# Fitting a minibinder to an acidic surface on a Natrialba VOC domain protein

The binder covers a surface where the target's strands, loops and a helical stretch meet. Many acidic side chains lie here, around a hydrophobic patch. The target is a VOC domain-containing protein from Natrialba, and the binder is a 66-residue helical minibinder. All structures and binding outcomes here are predictions, not measurements.

Target sequence: MTSVEQVYLMVSEIENSIQFYRDALGLSLTSESEGRAKFETGACTLVLEEEFEPDVLEEFGLDPVGDTRGDGVIVVLEVESVDDIHESLQSADATVLSPPRKVSWGRKLLLVEDPDGYVLEISRPLE

Starting binder: QPFGDFNYMERVHLYRRIKRLVERSADGPAEAIEREAIAIAAEVAPGAPEASVRRIVRMLLRRIRR

A model of the two together, with the target as the first chain:
């Protein structure tokens, strides 16, 4: 059995990112330590990792993140109520790329950026 | 082989934490630094066996100090 164990997002200001994922999106914060936070999302853990210093990146052969975060990747979160999350996102002044709408393939969804520009779909199948 | 207890990104995170520990504890006794590094590694992988935690900490401390 293959599963996605973790998705790591490299973030510039971890406290801002925690506020977005915990408070605006309502995800369950399960671990918080120096420069890292973990959120429960079923079988996959969403991990926020504070950007690494240049010497750490060099030691492990990693490139620094650029201005365009996660190019070509969209994280899809299935939620109980797209409208409730939308209301929370507006209260948090989040960058909503596409407001809630029903799409022809049977979902209600919105698109939003997190504080670093990672794109998320907030989504629910229509009953 | 001690593979499954720490993935690659957990090792990078742990390296950063231990490097900062060593830097802020430059005059501290080596045993105290190792003990604190073990606590950090156990936090990073809470289910990891104690032997795996000690092994990765010793490896990372050698890597930091080379």
């Amino acid at each position: 059995m293959t599963s996605v164990e973790q998705v790591y997002l490299m973030v510039s200001e971890i406290e801002n990112s925690i506020q977005f994922y915990r408070d605006a999106l309502g995800l369950s914060l399960t671990s918080e330590s120096e420069g890292r936070a973990k959120f429960e999302t079923g079988a996959c853990t969403l991990v926020l990792e504070e950007e690494f210093e240049p010497d750490v990146l060099e030691e492990f052969g990693l490139d620094p993140v650029g201005d365009t975060r996660g190019d070509g990747v969209i994280v899809v979160l299935e939620v109980e109520s797209v409208d409730d999350i939308h209301e929370s996102l507006q209260s948090a002044d989040a960058t909503v790329l596409s407001p809630p709408r029903k799409v022809s393939w049977g979902r209600k969804l919105l698109l939003v950026e997190d504080p670093d520009g990672y794109v998320l779909e907030i989504s629910r199948p229509l009953e | 082989q001690p593979f499954g207890d720490f993935n690659y990104m957990e090792r990078v995170h742990l390296y950063r934490r231990i490097k900062r520990l060593v830097e802020r504890s430059a005059d501290g006794p080596a045993e105290a630094i190792e003990r604190e590094a073990i606590a950090i590694a156990a936090e990073v992988a809470p289910g990891a066996p104690e032997a795996s935690v000690r092994r990765i900490v010793r490896m990372l401390l050698r890597r930091i100090r080379r």

The binder's first helix makes most of the starting contacts, and its third helix reaches target E59 and F60. Each round applies replacements to the best design so far and is compared with it.

## Round 1: V12->F/R20->K

What do a larger hydrophobic residue and a different positive one do in the first helix?

Result: The modelled interaction gets much weaker, with no reliable pose. Binder V12 originally nestles against target F52, F60 and L62, where a ring may be too bulky. Binder R20 pairs with target E34 and E53, a span that lysine may cover less well.

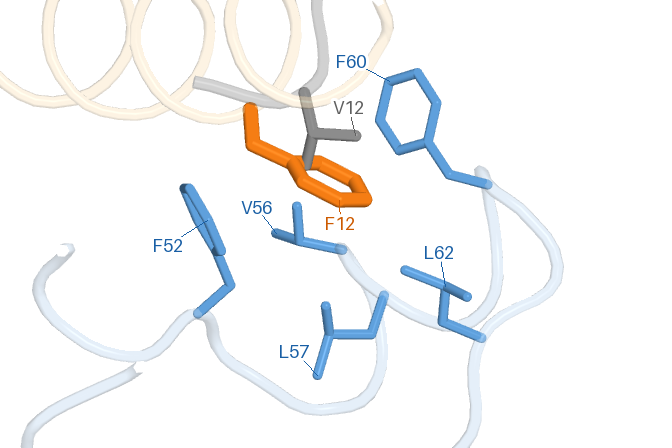
V12->F near target F52, F60 and L62, with the old side chain gray, the new one orange and target residues blue. Here and below, any dashes link polar atoms that lie close in one sampled model; only those that persist from model to model count as bonds in the text.

## Round 2: E10->P/Y15->V/R20->I/R24->K

How does the binder fare with these four first-helix replacements?

Result: The modelled interaction weakens greatly, and the binder's placement is uncertain. The replacements remove binder E10's salt bridge to target K38, Y15's ring against target V56, E59 and F60, and R20's charge. Proline may also distort the helix. Binder R24 only grazes the target beforehand.

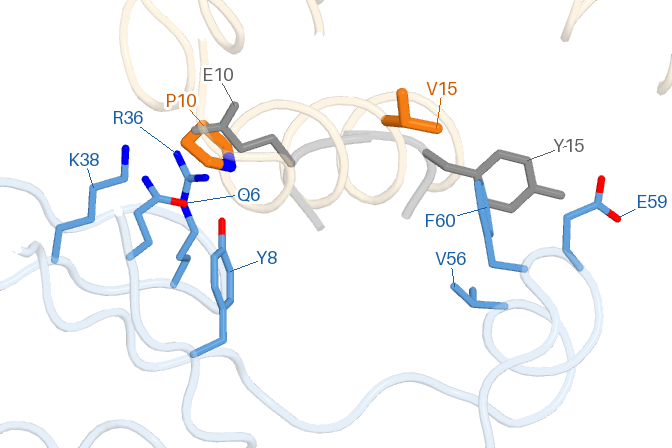
Y15->V and E10->P near target K38, V56, E59 and F60, overlaid on the earlier pose.

## Round 3: M9->L/R16->K/R17->K/R20->S

What follows when three arginines and a methionine change together?

Result: A much weaker modelled interaction follows, without a trustworthy pose. Binder R16 normally pairs with target E49 and E53 and hydrogen-bonds to the backbone of E50 and E51, a network lysine probably cannot reproduce. Binder R17 and R20 (salt bridges to target E34) and M9 (against target Y8 and F52) change too, so the cause is unresolved.

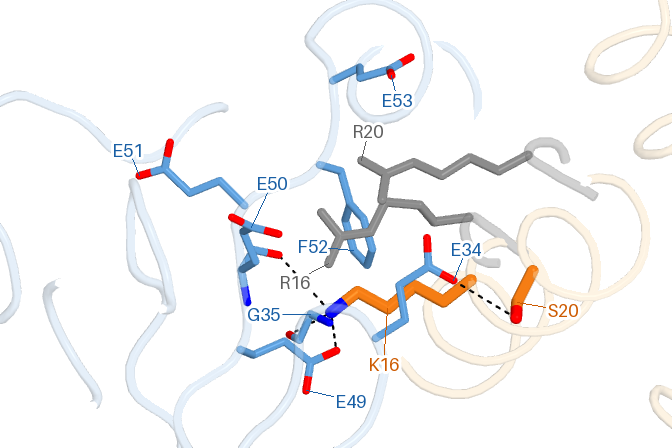
R16->K and R20->S near target E34, E49 and E53.

## Round 4: R16->H/R63->L

What happens with shorter side chains in the first and third helices?

Result: The modelled interaction gets weaker. Binder H16 touches only target F52, giving up arginine's polar network. Binder L63 rests on target E59 but loses the polar bonds to it and the contact with F60. Elsewhere, binder M9 leaves target F52, and binder R20 releases target E53.

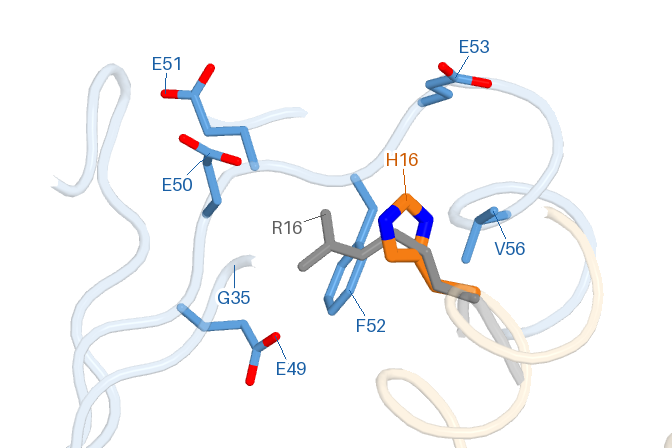
R16->H near target E49, F52 and E53.

## Round 5: E43->S/R63->H

How do replacements in the second and third helices affect the design?

Result: They weaken the modelled interaction. Binder E43 merely brushes target E32 and S33, and serine makes no lasting contact. Binder H63 touches and hydrogen-bonds to target E59, without arginine's salt bridge or F60 contact. More changes at position 63, but neither replacement is tested alone.

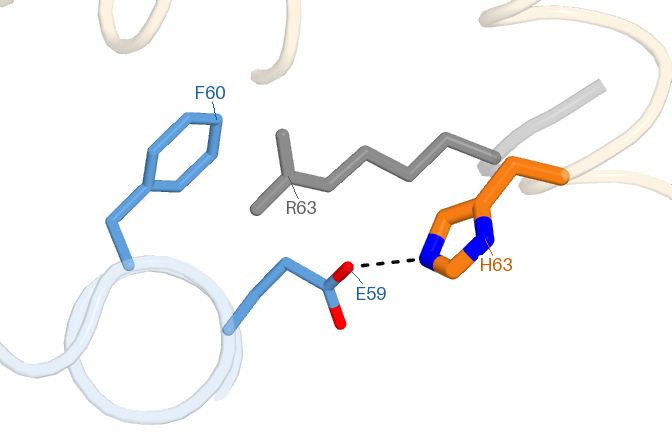
R63->H beside target E59 and F60.

## Round 6: E10->I/H13->Y/E43->Q/R63->I

What comes of two isoleucines, a tyrosine and a glutamine?

Result: The modelled interaction becomes far weaker, and no dependable pose emerges. Binder H13 originally lies against target R36 and hydrogen-bonds to E49, an arrangement the longer tyrosine may not fit. The isoleucines also remove the charges facing target K38 and E59.

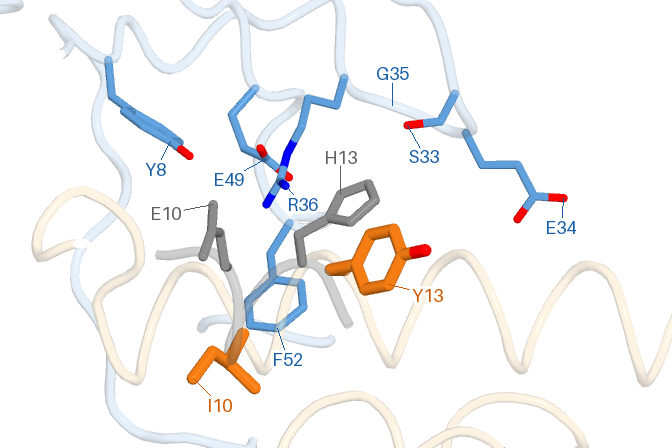
H13->Y and E10->I near target R36 and E49.

## Round 7: V12->S/R63->W

What if one side chain becomes small and polar while another becomes large and aromatic?

Result: The modelled interaction is much weaker, with the pose in doubt. Serine at binder position 12 would offer little to the target's hydrophobic F52, F60 and L62. Tryptophan at 63 might crowd target E59 and F60.

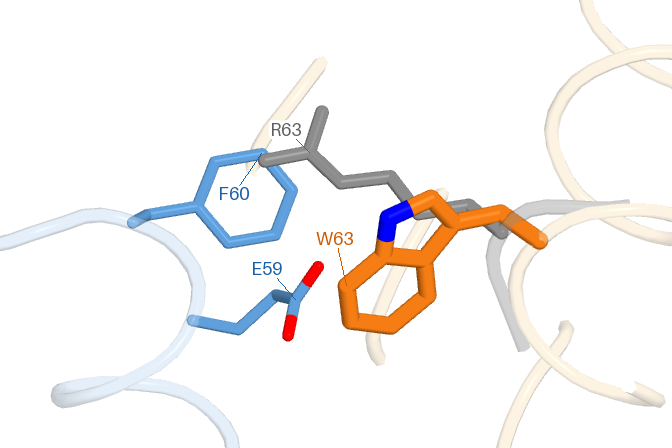
R63->W beside target E59 and F60, overlaid on the earlier pose.

## Round 8: H13->A/R16->Y

How does the design respond to changes one helical turn apart?

Result: The modelled interaction weakens sharply, and the model cannot place the binder reliably. Binder H13 and R16 both bond to target E49 in the starting design. Alanine has no polar side chain and tyrosine no charge, so that acid plausibly loses its partners.

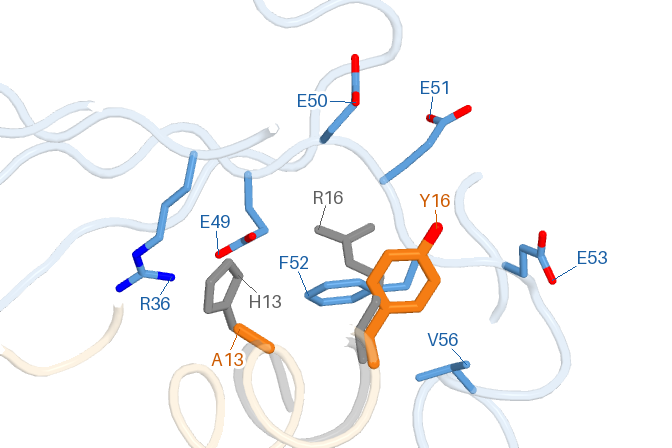
R16->Y and H13->A near target R36, E49 and E53.

## Round 9: V12->F/R17->F

What do two phenylalanines do in the first helix?

Result: They make the modelled interaction far weaker, leaving no credible pose. Binder F17 cannot form arginine's salt bridge to target E34. V12->F is shared with round 1, which supports crowding at the hydrophobic patch without proving it.

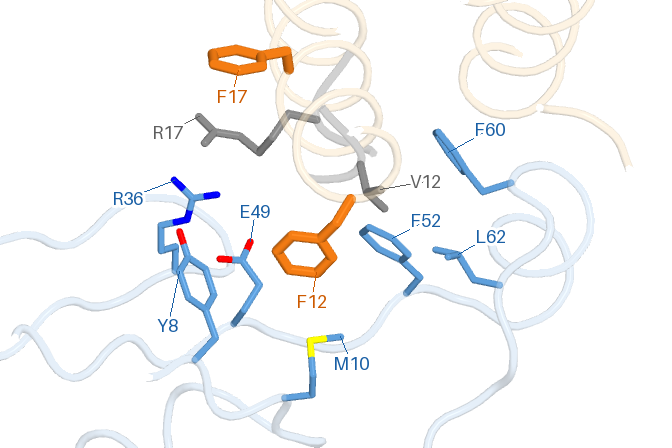
V12->F and R17->F, with target F52, F60 and L62.

## Round 10: E10->Q/R16->W/R20->K/E43->A

What is the effect of neutralizing three charged residues and exchanging another?

Result: The modelled interaction gets much weaker. Binder W16 lies against target G35, F52 and V56, but that packing apparently cannot replace arginine's polar bonds. Binder Q10 loses the bridge to target K38, binder K20 holds target E34 but not E53, and binder A43 hardly reaches the target.

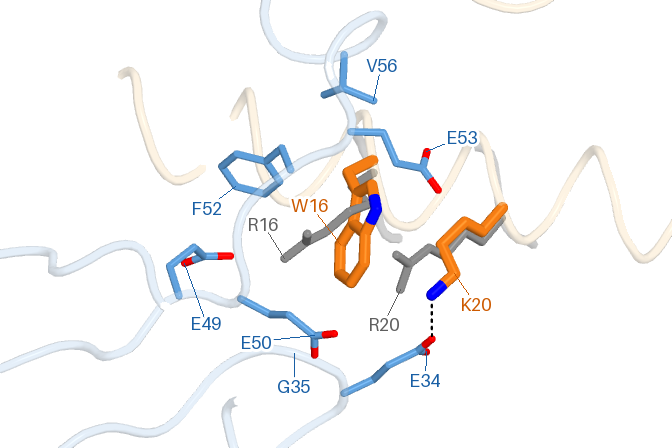
R16->W and R20->K near target E34, F52, E53 and V56.

## Round 11: Y15->R/R16->K/E43->D/R63->M

What happens when all three helices change at once?

Result: The modelled interaction falls to a much weaker level, with no settled pose. Binder position 15 loses the ring that covers target V56 and F60. Lysine at 16 keeps the charge but has fewer hydrogen-bond donors for the target's acidic loop. The effects at 43 and 63 cannot be separated out.

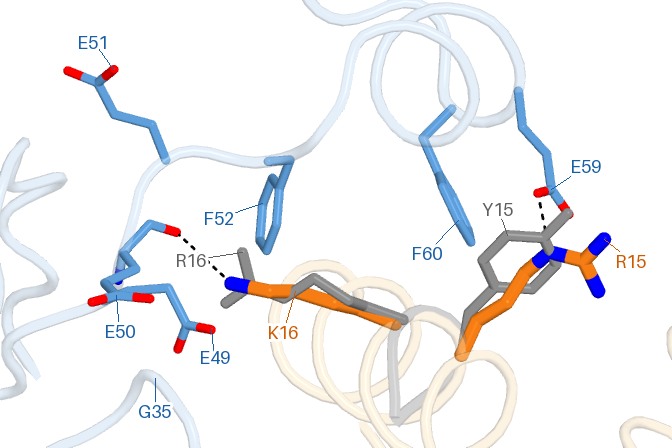
R16->K and Y15->R near target E49, F52, E59 and F60.

## Round 12: E10->V/R16->E/K19->R/E43->I

How does a set that includes a charge reversal fare?

Result: The modelled interaction is far weaker and the pose unreliable. Binder E16 would face target E49 and E53, where repulsion is likely. Binder V10 cannot pair with target K38, while binder R19 could in principle keep lysine's bridge to target D55.

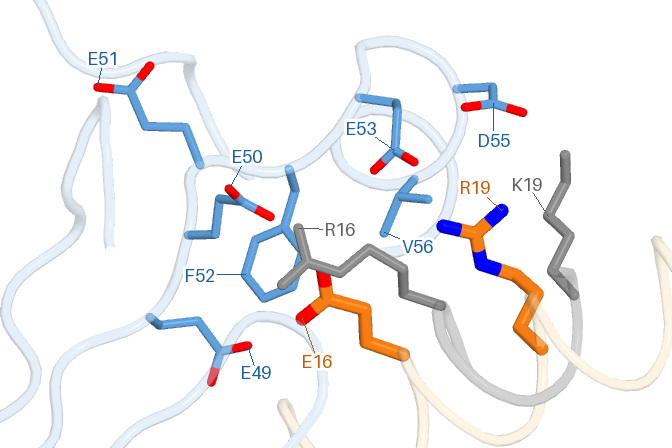
R16->E and K19->R near target E49, E53 and D55, overlaid on the earlier pose.

## Round 13: E10->D/R63->M

What do a shorter acid and a flexible, uncharged side chain do?

Result: The modelled interaction gets stronger, and both replacements carry forward. Binder D10 pairs with target R36 instead of K38, and binder M9 gains a backbone hydrogen bond to R36, which may seat the helix better. Binder M63 packs against target E59 and F60 without a salt bridge. Binder R16 loses its bridge to target E53. Either replacement could account for the gain.

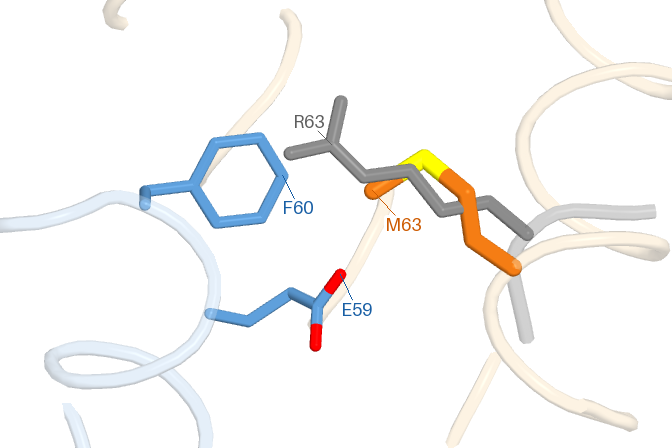
R63->M beside target E59 and F60.

## Round 14: Q1->S/R11->I/R17->N/E43->H

What follows from changing the binder's first residue and three helical positions?

Result: The modelled interaction stays about the same, so none is kept. Binder I11 packs against target F60, N17 trades a salt bridge for a hydrogen bond to target E34's backbone, and H43 bonds to target E32's backbone. S1 stays clear. Binder H13 gains target S33 and R20 gains target E50, while R16 loses some loop contacts. Gains and losses may cancel.

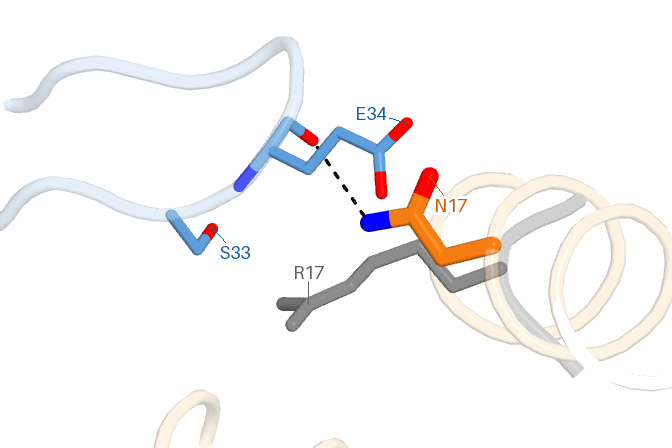
R17->N beside target S33 and E34.

## Round 15: D10->E/H13->A

What happens when position 10 returns to glutamate and position 13 shrinks?

Result: The modelled interaction weakens. Binder A13 touches target F52 but loses histidine's contacts with R36 and E49. Binder E10 still pairs with target R36, yet M9's backbone bond to it disappears. Binder R16 regains target E53. Losing histidine is a plausible cause, although the longer acid may contribute.

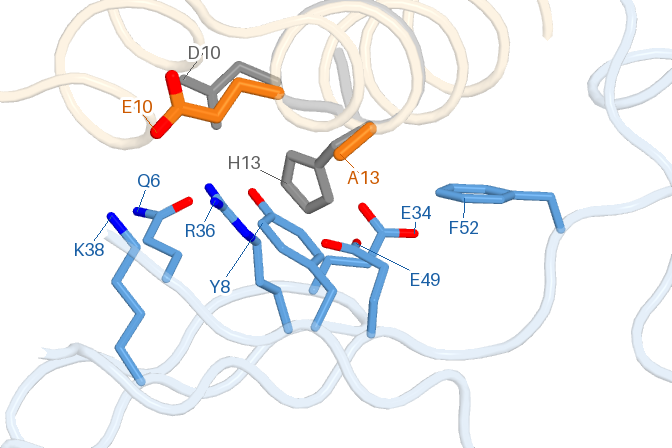
H13->A and D10->E near target R36, E49 and F52.

## Round 16: D5->G/V12->I/R17->N/E43->N

How do a loop glycine, an isoleucine and two asparagines change the outcome?

Result: The modelled interaction becomes stronger, and all four are kept. Binder I12 packs against target F52 and F60, though no longer L62. Binder N17 and N43 hydrogen-bond to the backbones of target E34 and E32, respectively, and G5 makes no lasting contact. Binder H13 again gains target S33 and R20 gains target E50, while binder Y8 leaves target F60 and L62.

Similar polar contacts bring no gain in round 14, so they do not explain this one by themselves. Isoleucine may fill the patch better, but it is not tested alone.

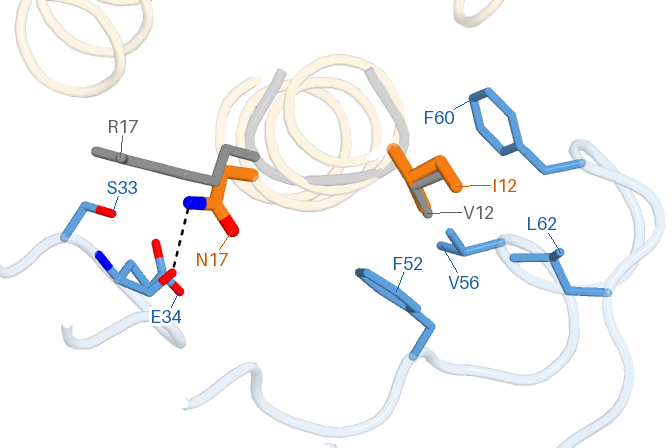
V12->I and R17->N near target E34, F52 and F60.

## What this target wants from a binder

The best design overall comes from round 16 and carries D5->G/E10->D/V12->I/R17->N/E43->N/R63->M. Its modelled interaction is much stronger than the starting design's, and its interface is predicted with confidence.

Final binder: QPFGGFNYMDRIHLYRNIKRLVERSADGPAEAIEREAIAIAANVAPGAPEASVRRIVRMLLRMIRR

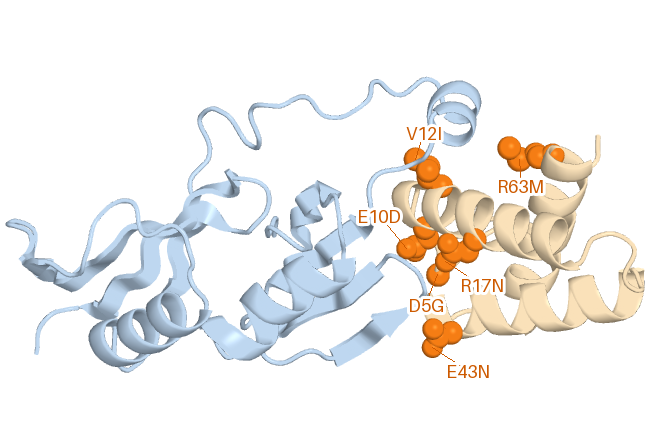
The final complex, with the target pale blue, the binder pale orange and side chains that differ from the start as orange spheres.

The predictions favor a first helix with hydrophobic residues over the target's patch and polar ones toward its acids. Binder M9 covers target Y8 and F52, a medium branched residue at 12 meets F52 and F60, and binder Y15 covers target V56 and F60.

On the polar side, they favor arginine at binder position 16 for target E49 and the nearby backbone, and at 20 for target E34, E50 and E53. Every variant replacing either has a weaker modelled interaction. Binder H13 suits target S33 and E49, D10 suits target R36, and K19 pairs with target D55. Charge is not needed everywhere: asparagines at 17 and 43 bond to target backbone, and methionine at 63 rests on target E59.

The predictions argue against phenylalanine or serine at 12, proline at 10, an acid at 16, and giving up H13 or Y15. Because replacements always come in groups, these preferences for single positions remain inferences.